The target was VapC, a bacterial ribonuclease of the kind that serves as the toxin in toxin–antitoxin systems. The site was a mostly helical surface with adjoining loops, and the binder was a nanobody (VHH).

Target sequence: MSYLLDTNVCIKLLNNSNLAVTHRLALQQPGEIYLCTVVQFELYYGAYRSSQIESNLAILKRFFQQFAILHFSEKSAAIAGQIRAQLSALGTPIGPYDLQIAAIALANNLVLVTHNTTEFSRVPNLQIEDWEL

Starting nanobody: EVQLVESGGGVVQPGGSLRLSCAASGFTLRYYNMSWVRQAPGKGPEWVSSIWWIGGSTYYADSVKGRFTISRDNSKNTLYLQMNSLRPEDTALYYCAREKLSEYYERPKSSQGTLVTVSS

The site combined hydrophobic target residues (Leu14, Leu25, Ile59, Leu60, Phe63, Phe67) with polar ones (Asn15, Asn16, Arg62, Gln66). Numbering is sequential along each chain and follows no antibody scheme. All structures, and every verdict on whether a swap strengthened, weakened or maintained binding, came from computation rather than measurement. Each mutant was made from and compared with the parent sequence, the best design up to that point.

## Mutant 1: Y59E

Predicted affinity fell with Y59E. The binder's Tyr59 had rested against target Arg62 and hydrogen-bonded to its backbone and to Gln66. With glutamate there, the nanobody could not be placed reliably. An acid might seem a natural partner for arginine, but it apparently did not replace what the ring supplied.

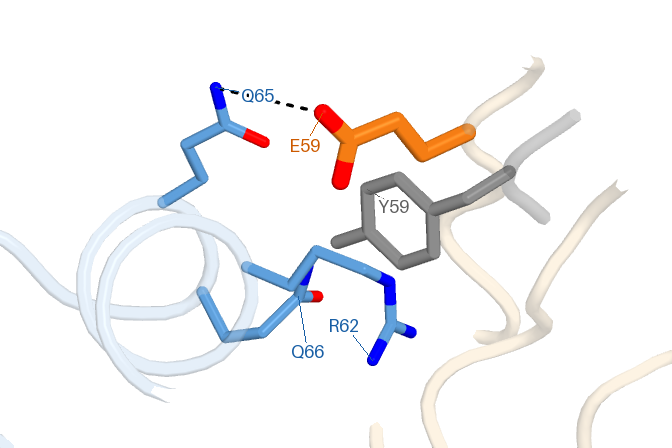
Y59E beside target Arg62, Gln65 and Gln66, with the old side chain gray, the new one orange and target residues blue. In every panel, a dashed line is a polar contact in that particular model; the discussion ignores those that don't recur across predictions.

## Mutant 2: Y32Q+E99W+S102L

Y32Q+E99W+S102L ranked lower than the parent sequence. Binder Tyr32 had leaned on target Asn16, Glu99 had met Ile59 and formed a salt bridge with Arg62, and Ser102 had only grazed Gln52 and Asn56. Losing the salt bridge was a plausible cost, but the modelled complex was uncertain and no swap could be blamed individually.

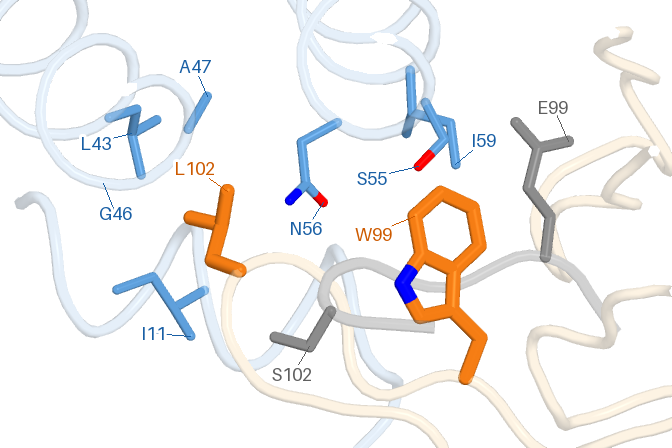
S102L and E99W, with target residues including Ser55, Asn56 and Ile59.

## Mutant 3: Y104G

Y104G was predicted to bind more tightly and became the parent sequence. Binder Tyr104, in the CDR3 loop, had packed against target Ser55, whereas glycine merely brushed Gln52 and Ser55. The contacts did not explain the gain. Glycine can adopt backbone angles that other residues disfavor, which may have let the loop settle better.

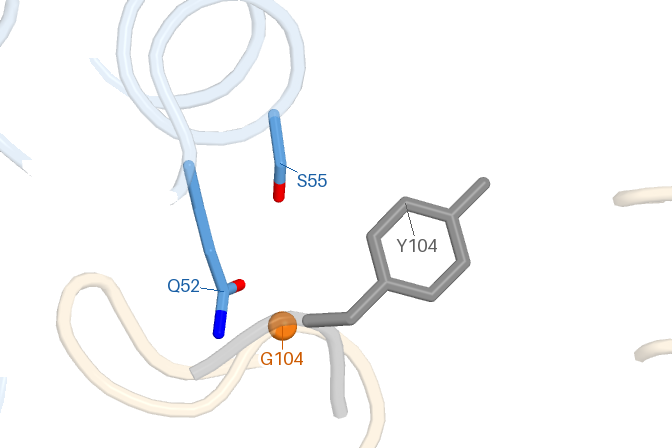
Y104G near target Gln52 and Ser55.

## Mutant 4: S57M

Predicted binding was far weaker with S57M. The hydroxyl of binder Ser57 had hydrogen-bonded to target Gln66, and the mutant had no dependable binding geometry. Methionine is longer and lacks a hydroxyl, so it may have both removed the bond and crowded this spot.

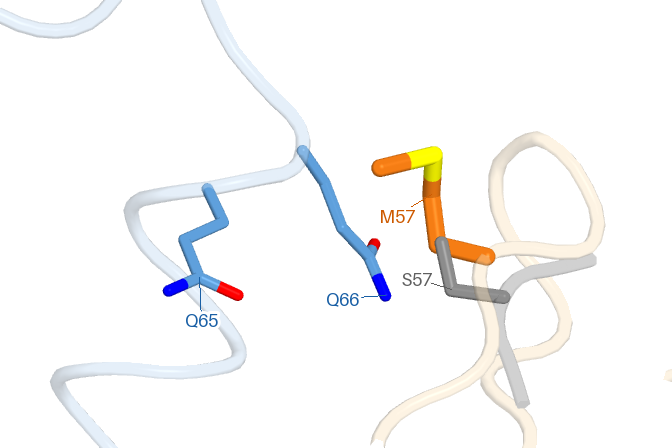
S57M alongside target Gln65 and Gln66.

## Mutant 5: Y59E

Y59E, now on the Gly104 background, again ranked lower. Binder Tyr59 had contacted target Arg62 and hydrogen-bonded to Gln66. Glu59 stayed against Arg62 and formed a salt bridge with it, but gave up the Gln66 bond. Binder Trp52 also lost its packing with target Ile59 and Arg62, as did binder Ile54 with Phe67. The new charge pair seemingly could not pay for a looser fit nearby.

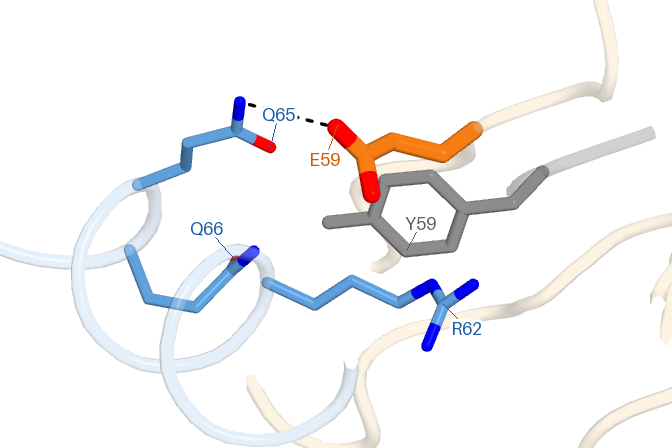
Y59E with target Arg62, Gln65 and Gln66.

## Mutant 6: I54S

I54S was expected to be a much weaker binder. Ile54, in the binder's CDR2 loop, had nestled against target Leu25, Gln66 and Phe67. No convincing complex emerged with serine, which was probably too small and polar to cover this largely hydrophobic patch.

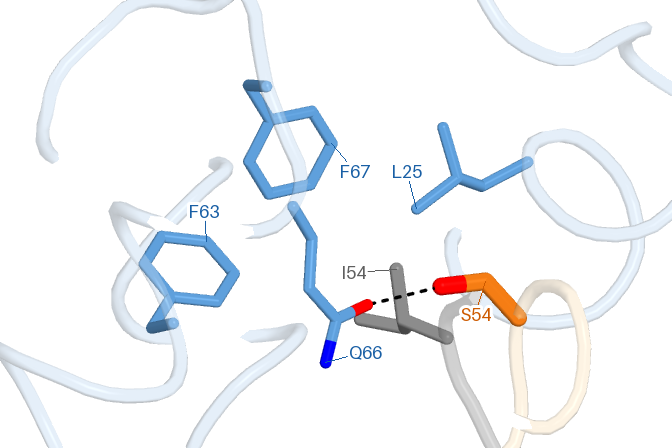
I54S facing target Leu25, Phe63, Gln66 and Phe67.

## Mutant 7: Y59N+E99T+L101H

Predicted affinity fell sharply with Y59N+E99T+L101H, and the nanobody's placement became uncertain. Binder Tyr59 and Glu99 had both engaged target Arg62. Binder Leu101 had sat among target Leu14, Asn56, Ile59 and Leu60, with its backbone bonded to Asn15. The swaps removed an aromatic ring, a charge and a hydrophobic anchor at once, and any of these could have mattered.

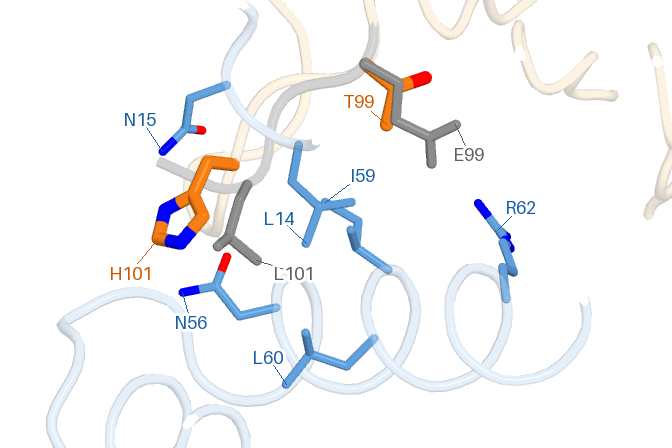
L101H and E99T laid onto the earlier design's pose, with target Leu14, Asn15, Asn56, Ile59, Leu60 and Arg62.

## Mutant 8: R30V+I54S+L101H

R30V+I54S+L101H ranked far lower and gave no trustworthy structure. Binder Arg30 had scarcely reached target Ala26, but Ile54 and Leu101 had each covered hydrophobic target surface. Since I54S had been very costly alone, this result said little about the other two swaps.

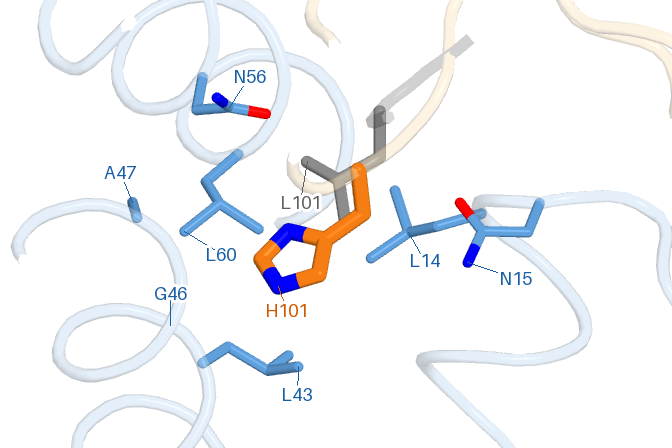
L101H with target residues including Leu14, Asn15, Asn56 and Leu60.

## Mutant 9: S57T+Y59F+K100T

Predicted binding was stronger with S57T+Y59F+K100T, and all three swaps joined Y104G in the parent sequence. Binder Thr57 kept serine's hydrogen bond to target Gln66 and added packing there, as its extra methyl group might allow. Phe59 remained against target Arg62 but lacked the hydroxyl that had bonded to Gln66. Thr100 settled on target Asn15, where lysine had made only glancing contact. Binder Tyr105 also gained a hydrogen bond to Arg62. The improvement could not be assigned to any one swap.

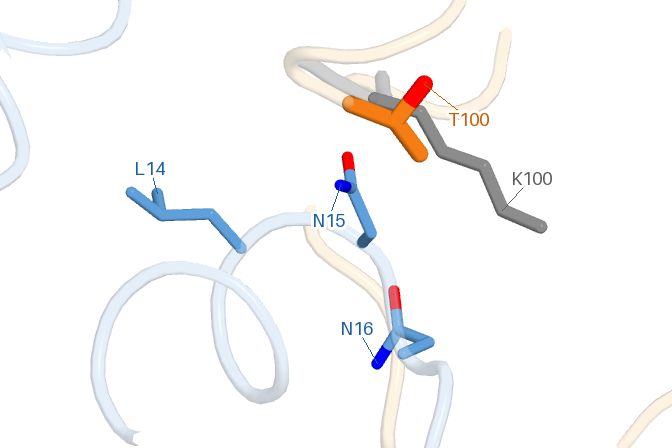
K100T next to target Leu14, Asn15 and Asn16.

## Mutant 10: S102E

S102E left predicted affinity about the same and was not kept. Serine and glutamate both hydrogen-bonded to target Asn15 through the binder's backbone, which probably explained why the side chain mattered little.

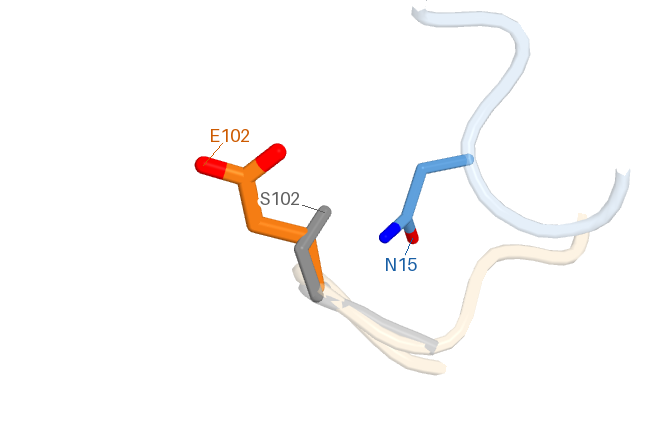
S102E beside target Asn15.

## Mutant 11: G104L

G104L was predicted to bind far more weakly. Binder Gly104 had lain just within reach of target Gln52, Ser55 and Ile59, and leucine left the complex poorly defined. A side chain here may have disturbed a loop shape that glycine allowed.

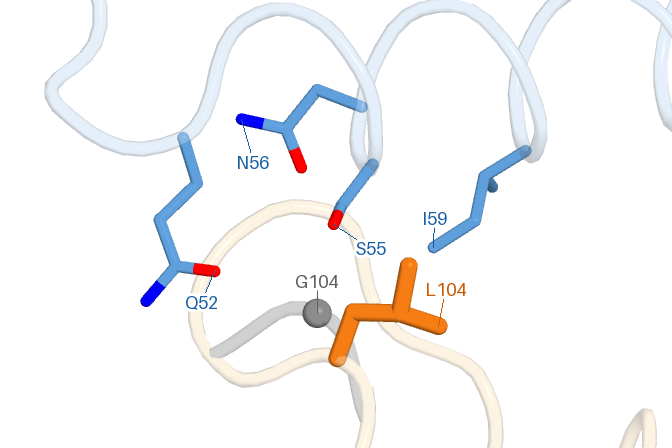
G104L near target Gln52, Ser55, Asn56 and Ile59.

## Mutant 12: G104A

G104A also ranked far lower. Like glycine, alanine lightly touched target Gln52 and Ser55, but binder Ser102 lost its backbone hydrogen bond to target Asn15. Alanine, leucine and tyrosine differ widely in size yet all fared worse than glycine, which suggested that backbone freedom mattered more than bulk alone.

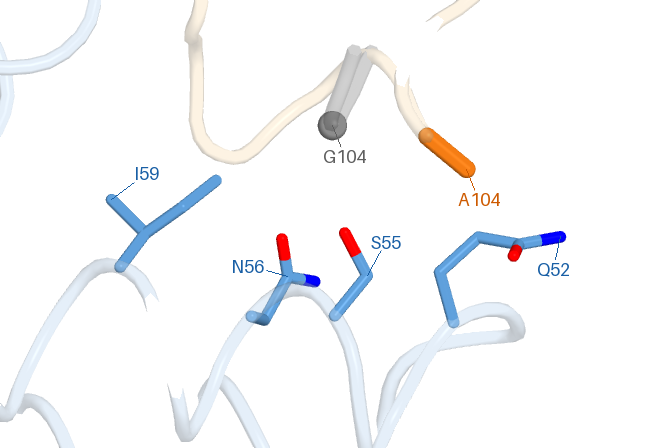
G104A with target Gln52, Ser55, Asn56 and Ile59.

## Mutant 13: I54F

Predicted affinity rose greatly with I54F, which was carried into the parent sequence. Binder Ile54 had contacted target Leu25 and Phe67. Phenylalanine kept both and extended to Gln28, Pro30 and Ile33. Elsewhere, binder Phe59 gained packing with target Gln65, and the Gly104 backbone bonded to target Gln52. The ring probably filled a hydrophobic patch that isoleucine had only partly covered, consistent with serine's poor showing.

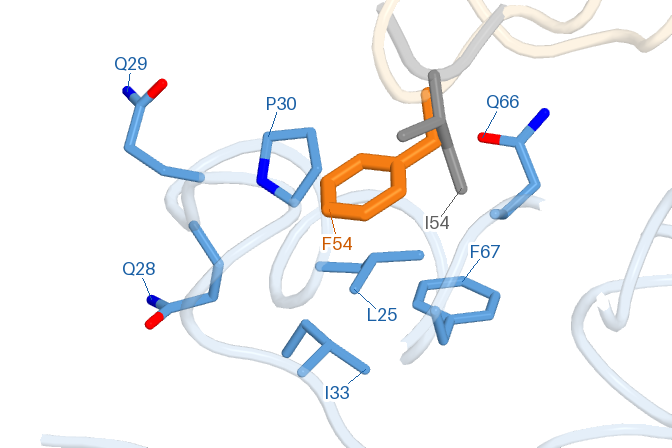
I54F among target residues including Leu25, Gln28, Pro30, Ile33 and Phe67.

## Mutant 14: F59Y

F59Y ranked about level with the parent sequence, so Phe59 stayed. Both rings lay against target Arg62. Tyrosine added a hydrogen bond to that residue's backbone but lost the packing with target Gln65. The ring therefore seemed to matter more than the hydroxyl.

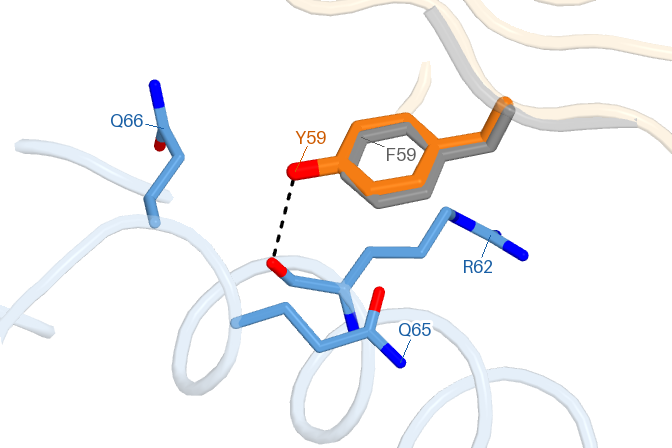
F59Y alongside target Arg62, Gln65 and Gln66.

## Mutant 15: S102E

On the Phe54 background, S102E again left predicted binding essentially unchanged and was not adopted. The backbone bond to target Asn15 survived, while those from binder positions 102 and 104 to target Gln52 disappeared. The Gln52 bonds apparently added little, or their loss was offset.

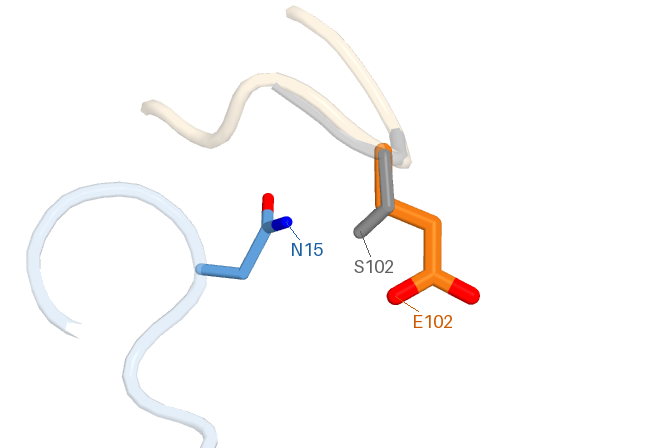
S102E with target Asn15.

## Mutant 16: Y32R+F54W+F59Q

Y32R+F54W+F59Q was expected to be a far weaker binder, despite new hydrogen bonds. Binder Arg32 kept tyrosine's contact with target Asn16 and bonded to the Asn15 backbone. Trp54 covered phenylalanine's patch and bonded to the backbone of target Leu25 and Gln28. Gln59 stayed on target Arg62, bonding to its backbone and to Gln65. Binder Ser50 and Thr57 gained contacts too.

However, binder Tyr31 lost its backbone bond to target Asn16, Trp52 its packing with Arg62, and Leu101 its packing with Ile59. New polar bonds must repay the cost of shedding water and may not have offset these losses. The responsible swap remained unknown.

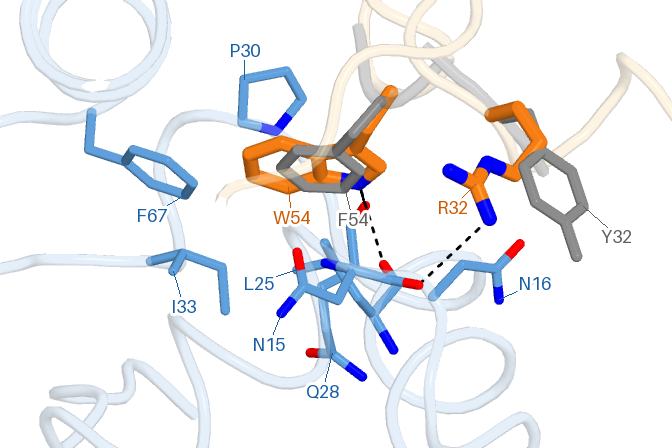
F54W and Y32R with target Asn15, Asn16, Leu25, Gln28, Pro30, Ile33 and Phe67.

## The resulting design

The best design carried I54F+S57T+Y59F+K100T+Y104G and was predicted to bind far more tightly than the start, with a confidently modelled interface.

Final sequence: EVQLVESGGGVVQPGGSLRLSCAASGFTLRYYNMSWVRQAPGKGPEWVSSIWWFGGTTFYADSVKGRFTISRDNSKNTLYLQMNSLRPEDTALYYCARETLSEGYERPKSSQGTLVTVSS

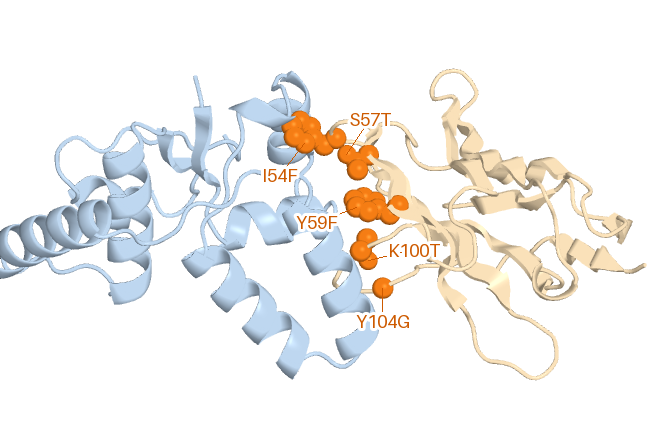
The whole final complex, with the target pale blue, the binder pale orange and side chains that differ from the start as orange spheres.

## What the target wants from a binder

The predictions favored broad hydrophobic coverage, with binder Phe54 on the target's Leu25 and Phe67 patch and Leu101 among Leu14, Ile59 and Leu60. Binder Trp52 and Trp53 packed alongside but were never varied. At target Arg62, the favored arrangement was an aromatic residue at binder position 59 and a salt bridge from Glu99, although Glu99 and Leu101 were only swapped in combinations. A small hydroxyl-bearing residue suited position 57, facing target Gln66, and glycine was preferred at 104. Position 102 bonded through its backbone and accepted serine or glutamate.

The predictions disfavored serine at 54, methionine at 57, glutamate at 59 and every side chain tried at 104. Mutants that gained hydrogen bonds or a salt bridge while loosening the packing around binder Trp52 also ranked lower.